# An antibody Fv against a bacterial glutaredoxin

The starting design was an antibody Fv, with a heavy chain (HC) and a light chain (LC), set against glutaredoxin from a Eubacteriaceae bacterium. All structures and binding effects here were computed rather than measured, and may be mistaken.

Target: MKKVTIYSADACPWCVRAKRLMDANDIKYDEIKLEFDSKEFDELVERTKMQTVPQIFFGDELIGGFPELQAIVDQGKFEEMIK

Starting design: VH: QVQLVQSGAEVKKPGSSVKVSCKASGYNFQYYTLNWVRQAPGQGLEWMGRIDLSSGTIDYNGKFKGRVTITADKSTSTAYMELSSLRSEDTAVYYCARTDPISRGIAYWGQGTLVTVSS VL: DIVMTQTPLSLPVTPGEPASISCRSSKSLLEDDGLNSLYWYLQKPGQSPQLLIYQASYRFSGVPDRFSGSGSGTDFTLKISRVEAEDVGVYYCAQNFELPYTFGGGTKVEIK

Predicted starting complex, target first:
């Protein structure tokens, strides 16, 4: 089973929604919180080329943000993709 | 720390062009979105366009009908906005401003560049 | 283009008293994800604009909690619970719902 990781921030409405969606579907995840205008966020963006939060990973693969997670859950593909 | 430093004030004649520069520091310039916003004296704010440096996508406010050209030089971390066919109503302070990833709003503003168009 | 209408145009206040600014959009700003793409800015005299509120109700980094935003759809409000001298300036609402991004006409807050 691949690890689910969410890069998030405080006061991030999309991050709250992503975590709520994962909780409602019994999806376990590690959370890495980032600060506004932080070096850590800048390094994440350099790696992923995604300039928003949340950023959600299945193992080492970037899935995207909340809309991408929602689509995977809505299509019933989570179990397949985490394997 | 995000910092945007713009070129100095300019005085221009009607019909000419102006090119305002915006030098970025404190972040990885090539992965973020920069906006251009202007403000005529005593007036409100007007969005002119943006460049998403990660995708290369540029969006313009159609109000300017192709008079605005936004470019960037990644090697110098500098964005440019050129406004052509200047008119007196183009007299304004021109701001560059970067989008913030958490709020997704236009959050980090340059100091502004006054462009005065007079005959 | 989405028209953003602010009221009042001018708002003289006494320090320590509350202030309230209204913003109305010509089109709903409510996104499919249940969030409103509505932003509030303050431009202090002689300064560049600064972001205060994003997504209608979230405070940007470093913004004091006396500032709060509310509303949904087309009607939005910015409140300052206790106005301080440093809060003077012009307040703008803005939408990032669709291009072109547009701003309200501004509300000038000043000490009377």
């Amino acid at each position: 089973m691949k690890k689910v990781t969410i890069y998030s921030a405080d006061a991030c409405p999309w991050c709250v929604r992503a975590k709520r969606l994962m909780d409602a579907n019994d999806i376990k995840y590690d959370e890495i919180k980032l600060e506004f205008d932080s070096k850590e966020f800048d390094e994440l963006v350099e790696r992923t080329k995604m300039q928003t939060v949340p950023q959600i990973f299945f193992g080492d693969e970037l899935i995207g943000g909340f809309p991408e997670l929602q689509a995977i859950v809505d299509q019933g593909k989570f179990e397949e993709m985490i394997k | 720390q995000v910092q945007l430093v713009q070129s100095g004030a300019e005085v221009k004649k009607p019909g000419s062009s102006v090119k305002v520069s915006c030098k970025a520091s404190g972040y990885n310039f090539q992965y973020y979105t920069l906006n251009w916003v202007r403000q005529a004296p005593g007036q409100g704010l007007e969005w002119m366009g943006r460049i998403d440096l990660s995708s290369g996508t540029i969006d313009y406010n159609g109000k300017f009908k192709g008079r605005v050209t936004i470019t960037a030089d990644k090697s110098t971390s500098t964005a440019y906005m050129e406004l052509s066919s200047l008119r007196s109503e183009d007299t304004a302070v021109y701001y560059c401003a970067r989008t913030d990833p958490i709020s997704r709003g236009i959050a980090y503003w340059g100091q502004g560049t006054l462009v005065t168009v007079s005959s | 283009d989405i028209v953003m209408t602010q009221t009042p145009l001018s708002l003289p206040v006494t320090p320590g008293e509350p202030a309230s600014i209204s913003c109305r959009s010509s089109k709903s700003l409510l996104e499919d994800d249940g969030l409103n793409s509505l932003y509030w800015y303050l431009q202090k005299p002689g300064q560049s604009p600064q972001l205060l509120i994003y997504q209608a109700s979230y405070r940007f980094s470093g913004v004091p909690d006396r500032f709060s935003g509310s509303g949904s759809g087309t009607d939005f409000t910015l409140k300052i619970s206790r106005v301080e001298a440093e809060d003077v300036g012009v307040y703008y609402c803005a939408q990032n719902f669709e291009l072109p991004y547009t701003f309200g006409g501004g509300t000038k807050v000043e000490i009377k």

Numbering runs sequentially along each chain, not by an antibody scheme. Binder residues are marked HC or LC, and unmarked residues belong to the target.

HC CDR1 lay along the target helix carrying F41, D42, V45 and E46. HC CDR3 reached toward F36, T52 and V53. LC CDR1 met the helical residues P13, W14 and R17, while LC CDR2 touched A11, P13 and F36.

## LC D to Y at position 33

This mutation was expected to strengthen the complex. LC D33, in CDR1, had hydrogen-bonded to W14. The tyrosine packed against W14, F66 and Q70 instead and kept the backbone hydrogen bond to R17, although LC Q55 lost contact with W14. A ring probably suited this aromatic patch better than a small charged group. The candidate became the parent sequence.

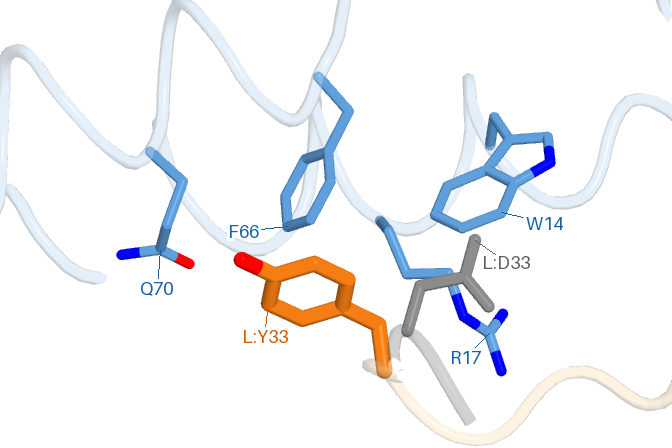
LC D to Y at position 33 beside W14, R17, F66 and Q70, with the old side chain gray, the new one orange and target residues blue. Here and below, any dashes link polar atoms that lie close in one sampled model; some don't hold up in repeat predictions, and the text doesn't count them.

## LC Y to K at position 58

The prediction: a worse binder. Both residues packed on P13 from CDR2, so the contacts alone did not explain the loss. A flat ring may cover proline better than a flexible, charged chain does. The parent sequence was kept.

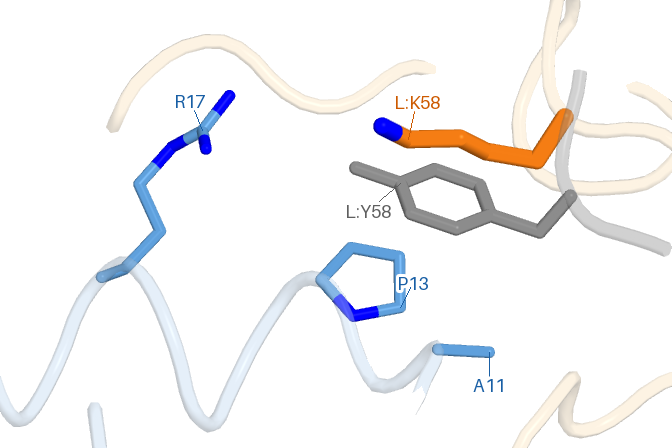
LC Y to K at position 58, with target A11, P13 and R17.

## HC Y to R at position 31 and LC F to Y at position 60

For this variant, the interface was predicted to bind about as before. HC R31 preserved the tyrosine's packing on V45, E46 and K49. It added a salt bridge to E46 but placed positive charge near K49, effects that may have cancelled. LC Y60, in CDR2, stayed on F36 as the phenylalanine had. Neither mutation was retained.

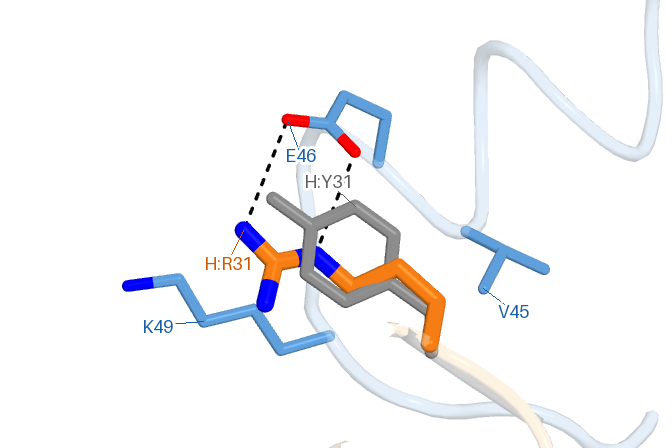
HC Y to R at position 31, with target V45, E46 and K49.

## HC Y to K at position 31 and LC F to M at position 60

These mutations were expected to lower affinity sharply. HC K31 still touched V45 and E46 and gained a backbone hydrogen bond to Q51. However, it stopped packing on K49, remained near that like charge and formed no salt bridge. LC M60 still met F36, but without an aromatic ring. Either change could have contributed, and both were dropped.

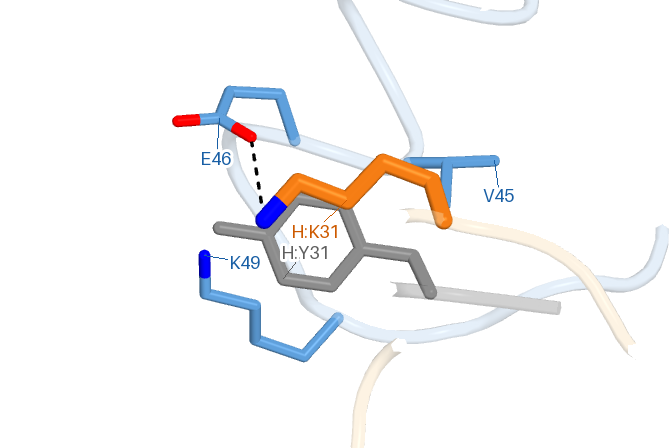
HC Y to K at position 31, with target V45, E46 and K49.

## HC R to L at position 104

This mutation was expected to weaken the complex. From CDR3, HC R104 had packed on W14 and T52 and hydrogen-bonded to the V53 backbone. Leucine kept only the T52 contact, presumably because it was shorter and had no side-chain donor. The arginine stayed.

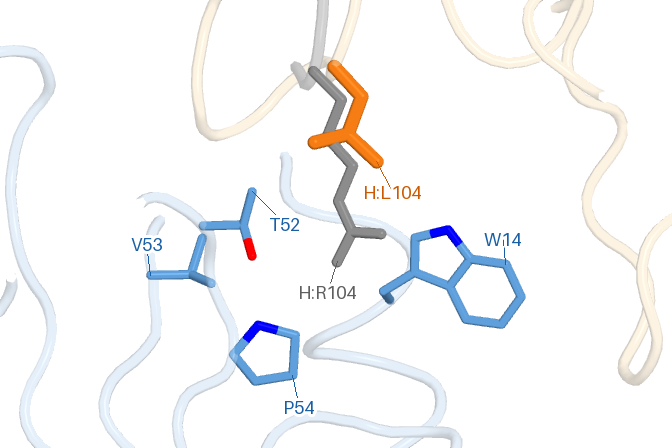
HC R to L at position 104, with target W14, T52, V53 and P54.

## HC T to I at position 33, LC E to D at position 31 and LC Y to D at position 33

The computed result: a far worse binder. HC I33, in CDR1, kept the backbone hydrogen bond to Q51 but replaced threonine's side-chain bond with packing. LC D31 lost the glutamate's faint contact with W14. LC D33 held R17 and F66 but gave up W14 and Q70. Lost polar and aromatic contacts may both have counted, and the parent sequence stood.

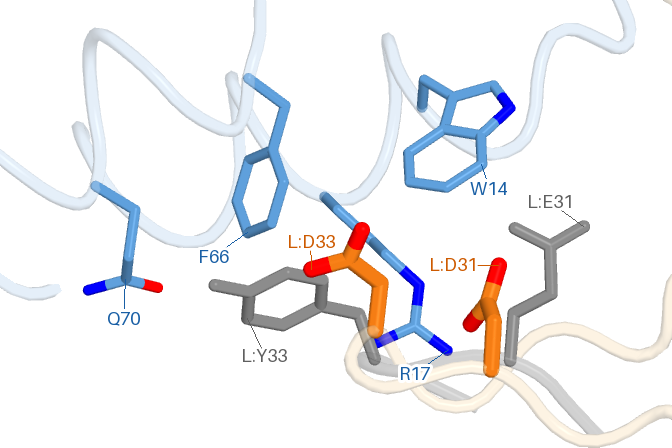
LC Y to D at position 33 and LC E to D at position 31, with target W14, R17, F66 and Q70.

## LC Y to V at position 33 and LC L to Q at position 35

For this variant, the modelled interface bound worse. LC V33 kept W14, F66 and the backbone bond to R17 but did not reach Q70. LC L35 had packed on P13, W14 and R17, whereas glutamine touched only P13. Thinner nonpolar cover from CDR1 was a plausible cause, though the mutations could not be separated. Neither was kept.

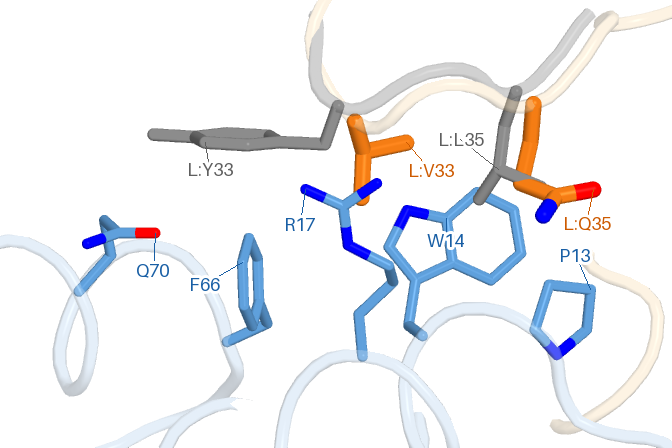
LC Y to V at position 33 and LC L to Q at position 35, with target P13, W14, R17, F66 and Q70.

## HC Y to D at position 108, LC D to G at position 32 and LC Y to L at position 33

This combination was expected to leave affinity roughly intact. HC Y108 had only grazed D37, and the aspartate made no lasting contact. LC position 32 brushed W14 either way. LC L33 packed on R17 and F66, losing W14 and Q70. Elsewhere, HC Y32 gained Q51 and HC R98 gained F36, perhaps compensating. The parent sequence was unchanged.

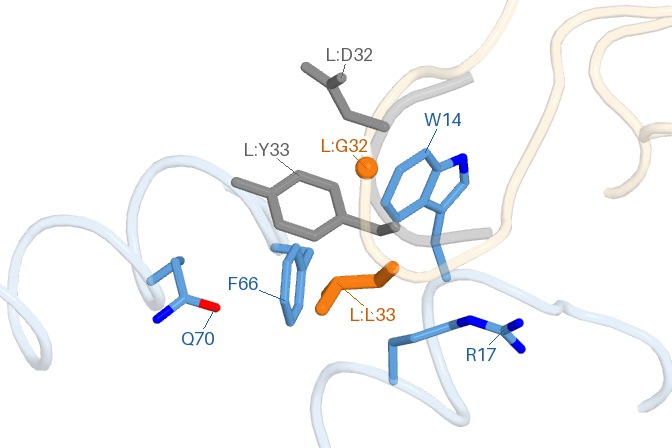
LC Y to L at position 33 and LC D to G at position 32, with target W14, R17, F66 and Q70.

## HC Y to K at position 31

Alone, this mutation was expected to weaken the complex. Lysine again kept V45 and E46 but traded packing on K49 for likely repulsion, without the salt bridge arginine had made. The loss was smaller than when it was paired with LC M60, suggesting that the methionine had carried its own cost. The tyrosine stayed.

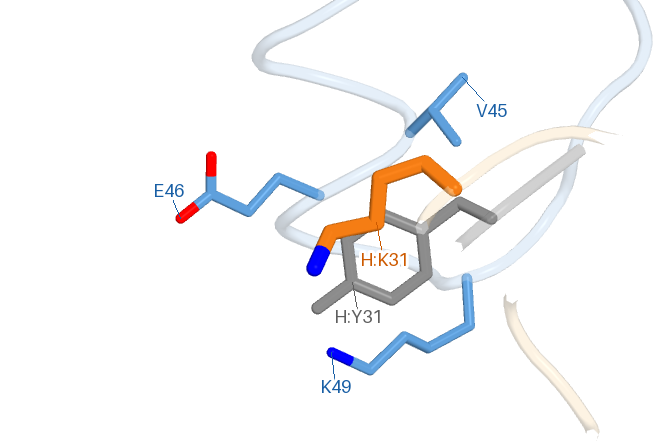
HC Y to K at position 31, with target V45, E46 and K49.

## LC L to D at position 35

The prediction: a worse binder. Aspartate formed a salt bridge with R17 but left P13 and W14, and LC Y33 also lost W14. The ion pair apparently did not repay the lost nonpolar packing. The leucine stayed.

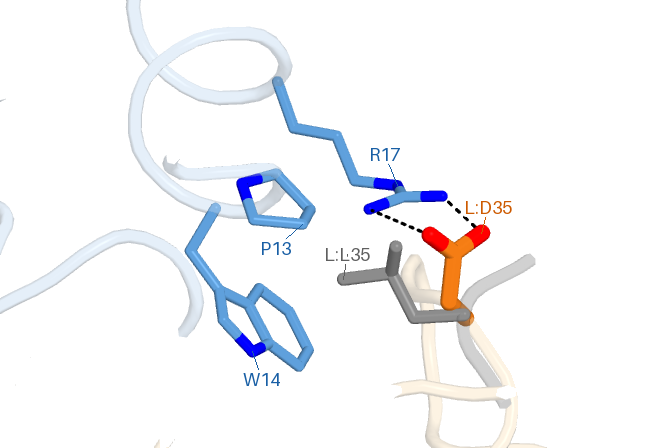
LC L to D at position 35, with target P13, W14 and R17.

## HC Y to W at position 27, HC P to Y at position 101 and LC S to R at position 61

For this variant, the interface was predicted to bind better. HC P101, in CDR3, had packed on F41 and Q51, with a backbone hydrogen bond to V53. Tyrosine packed on F36, D37, F41 and V53 and hydrogen-bonded to the backbone of E35 and D37. HC W27 lost a marginal contact with D42, and LC R61 touched F36 as serine had. Elsewhere, HC Y108 gained a hydrogen bond to D37 and LC Q55 left P13. The contacts changed most at HC position 101, but this candidate did not isolate it. All three mutations entered the parent sequence.

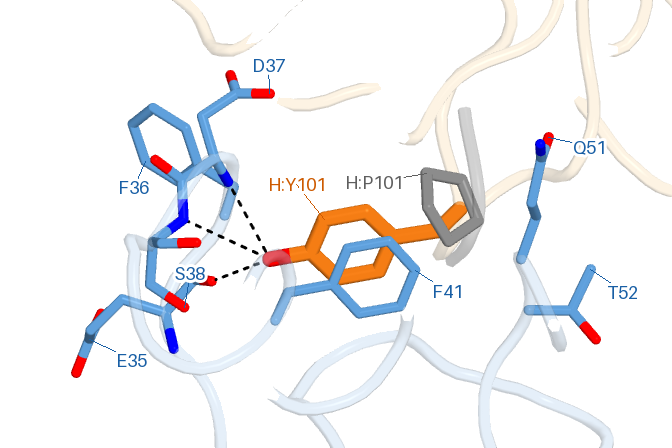
HC P to Y at position 101, with target E35, F36, D37, S38, F41, Q51 and T52.

## HC Y to L at position 101 and LC Y to D at position 33

These mutations were expected to lower affinity. HC L101 packed on F41, V45, Q51 and T52 but, lacking a hydroxyl, lost the bonds to the E35 and D37 backbone. LC D33 regained its hydrogen bond to W14 while giving up F66, P67 and Q70. HC CDR1 contacts also shifted, and HC R98 lost a salt bridge to D37. Removing either tyrosine could have mattered, and both stayed.

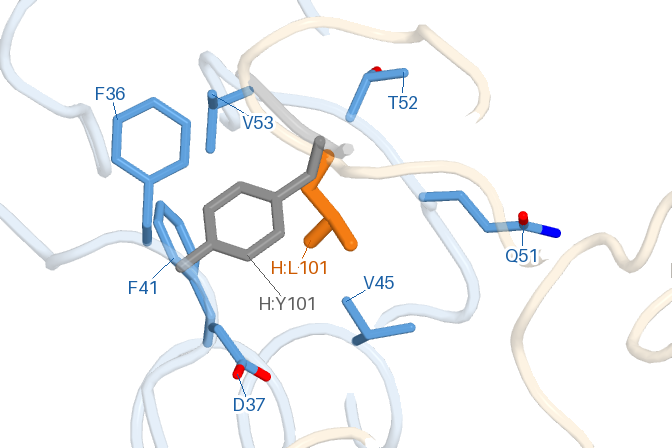
HC Y to L at position 101, with target F36, D37, F41, V45, Q51, T52 and V53.

## HC I to G at position 102, HC R to P at position 104 and LC R to S at position 61

This set was expected to weaken the complex greatly. HC I102 had packed on A9, C12 and F36, HC R104 had engaged W14, T52 and V53, and LC R61 had touched F36. The variant could not be placed reliably on the target, so its contacts were unknown. Glycine and proline may have removed anchors and reshaped CDR3. The candidate was dropped.

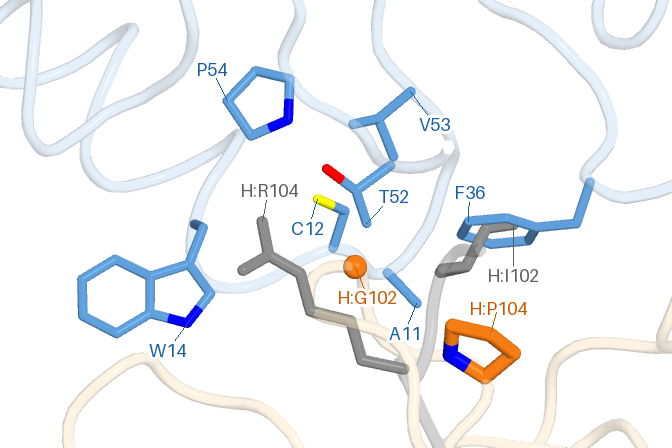
HC I to G at position 102 and HC R to P at position 104, with target A11, C12, W14, F36, T52, V53 and P54.

## HC W to Y at position 27 and LC R to S at position 61

The computed result: a better binder. HC Y27 recovered its faint contact with D42, and LC S61 stayed on F36. HC V2 gained a backbone hydrogen bond to D37 and HC N28 gained bonds to D42, while other contacts with those aspartates, including the HC R98 salt bridge, disappeared. The start of the HC may have seated better, though neither reversion was tested alone. Undoing both left HC Y101 as the source of the earlier predicted gain. This candidate became the parent sequence.

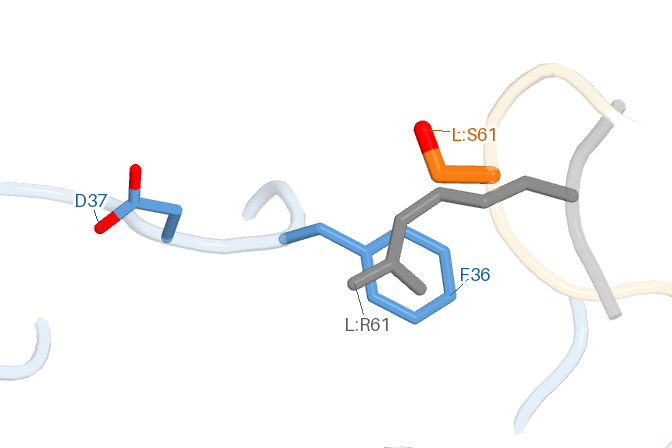
LC R to S at position 61, with target F36 and D37.

## HC I to H at position 102

For this variant, the modelled interface bound far worse. Histidine kept C12 and F36 but touched A11 instead of A9. HC D100 lost F36, and HC V2 and HC N28 lost backbone-mediated bonds to D37 and D42, although LC G34 gained one to R17. A polar ring probably fitted this nonpolar site poorly and shifted the Fv. The isoleucine stayed.

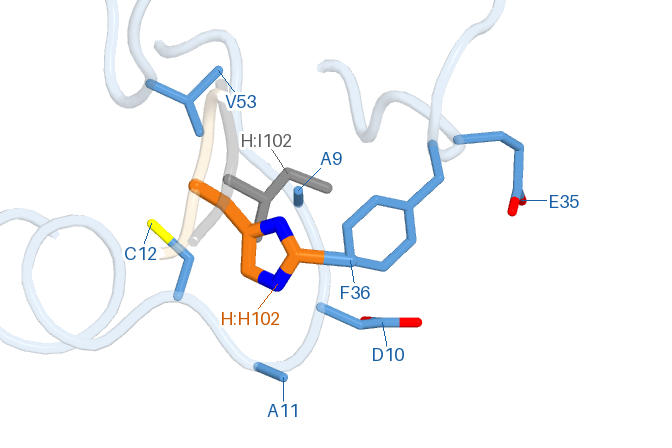
HC I to H at position 102, with target A9, D10, A11, C12, E35, F36 and V53.

## The resulting design

The best design differed from the start by LC D to Y at position 33 and HC P to Y at position 101. It was predicted to bind far better than the start, with a confidently modelled interface.

Final design: VH: QVQLVQSGAEVKKPGSSVKVSCKASGYNFQYYTLNWVRQAPGQGLEWMGRIDLSSGTIDYNGKFKGRVTITADKSTSTAYMELSSLRSEDTAVYYCARTDYISRGIAYWGQGTLVTVSS VL: DIVMTQTPLSLPVTPGEPASISCRSSKSLLEDYGLNSLYWYLQKPGQSPQLLIYQASYRFSGVPDRFSGSGSGTDFTLKISRVEAEDVGVYYCAQNFELPYTFGGGTKVEIK

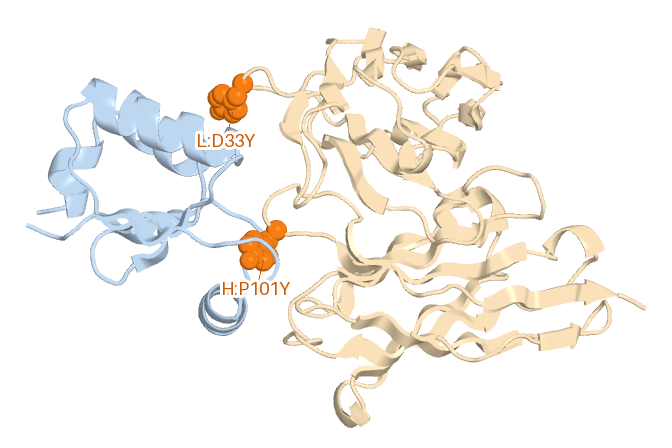
The final complex, with the target pale blue, the binder pale orange and side chains that differ from the start as orange spheres.

## What this target wants from a binder

The predictions favored tyrosine at HC position 101, where the ring packed on F41, T52 and V53 and the hydroxyl reached the loop from E35 to S38. Nearby, they favored nonpolar HC I102 against A9, C12 and F36, and the long, hydrogen-bonding HC R104 across W14, T52 and V53.

Around P13, W14, R17 and F66, they favored aromatic or bulky nonpolar cover from LC Y33, LC L35 and LC Y58. Leucine at LC position 33 was tolerated in one combination. HC Y31 suited the surface at V45, E46 and K49. Less directly, the results supported a ring at LC position 60 against F36 and a hydroxyl at HC position 33 for Q51.

The predictions disfavored lysine at HC position 31 or LC position 58, aspartate at LC positions 33 and 35, histidine at HC position 102, leucine at HC position 104, and glycine with proline in place of the CDR3 anchors. No candidate that placed a new salt bridge at a mutated position was predicted to beat its parent sequence.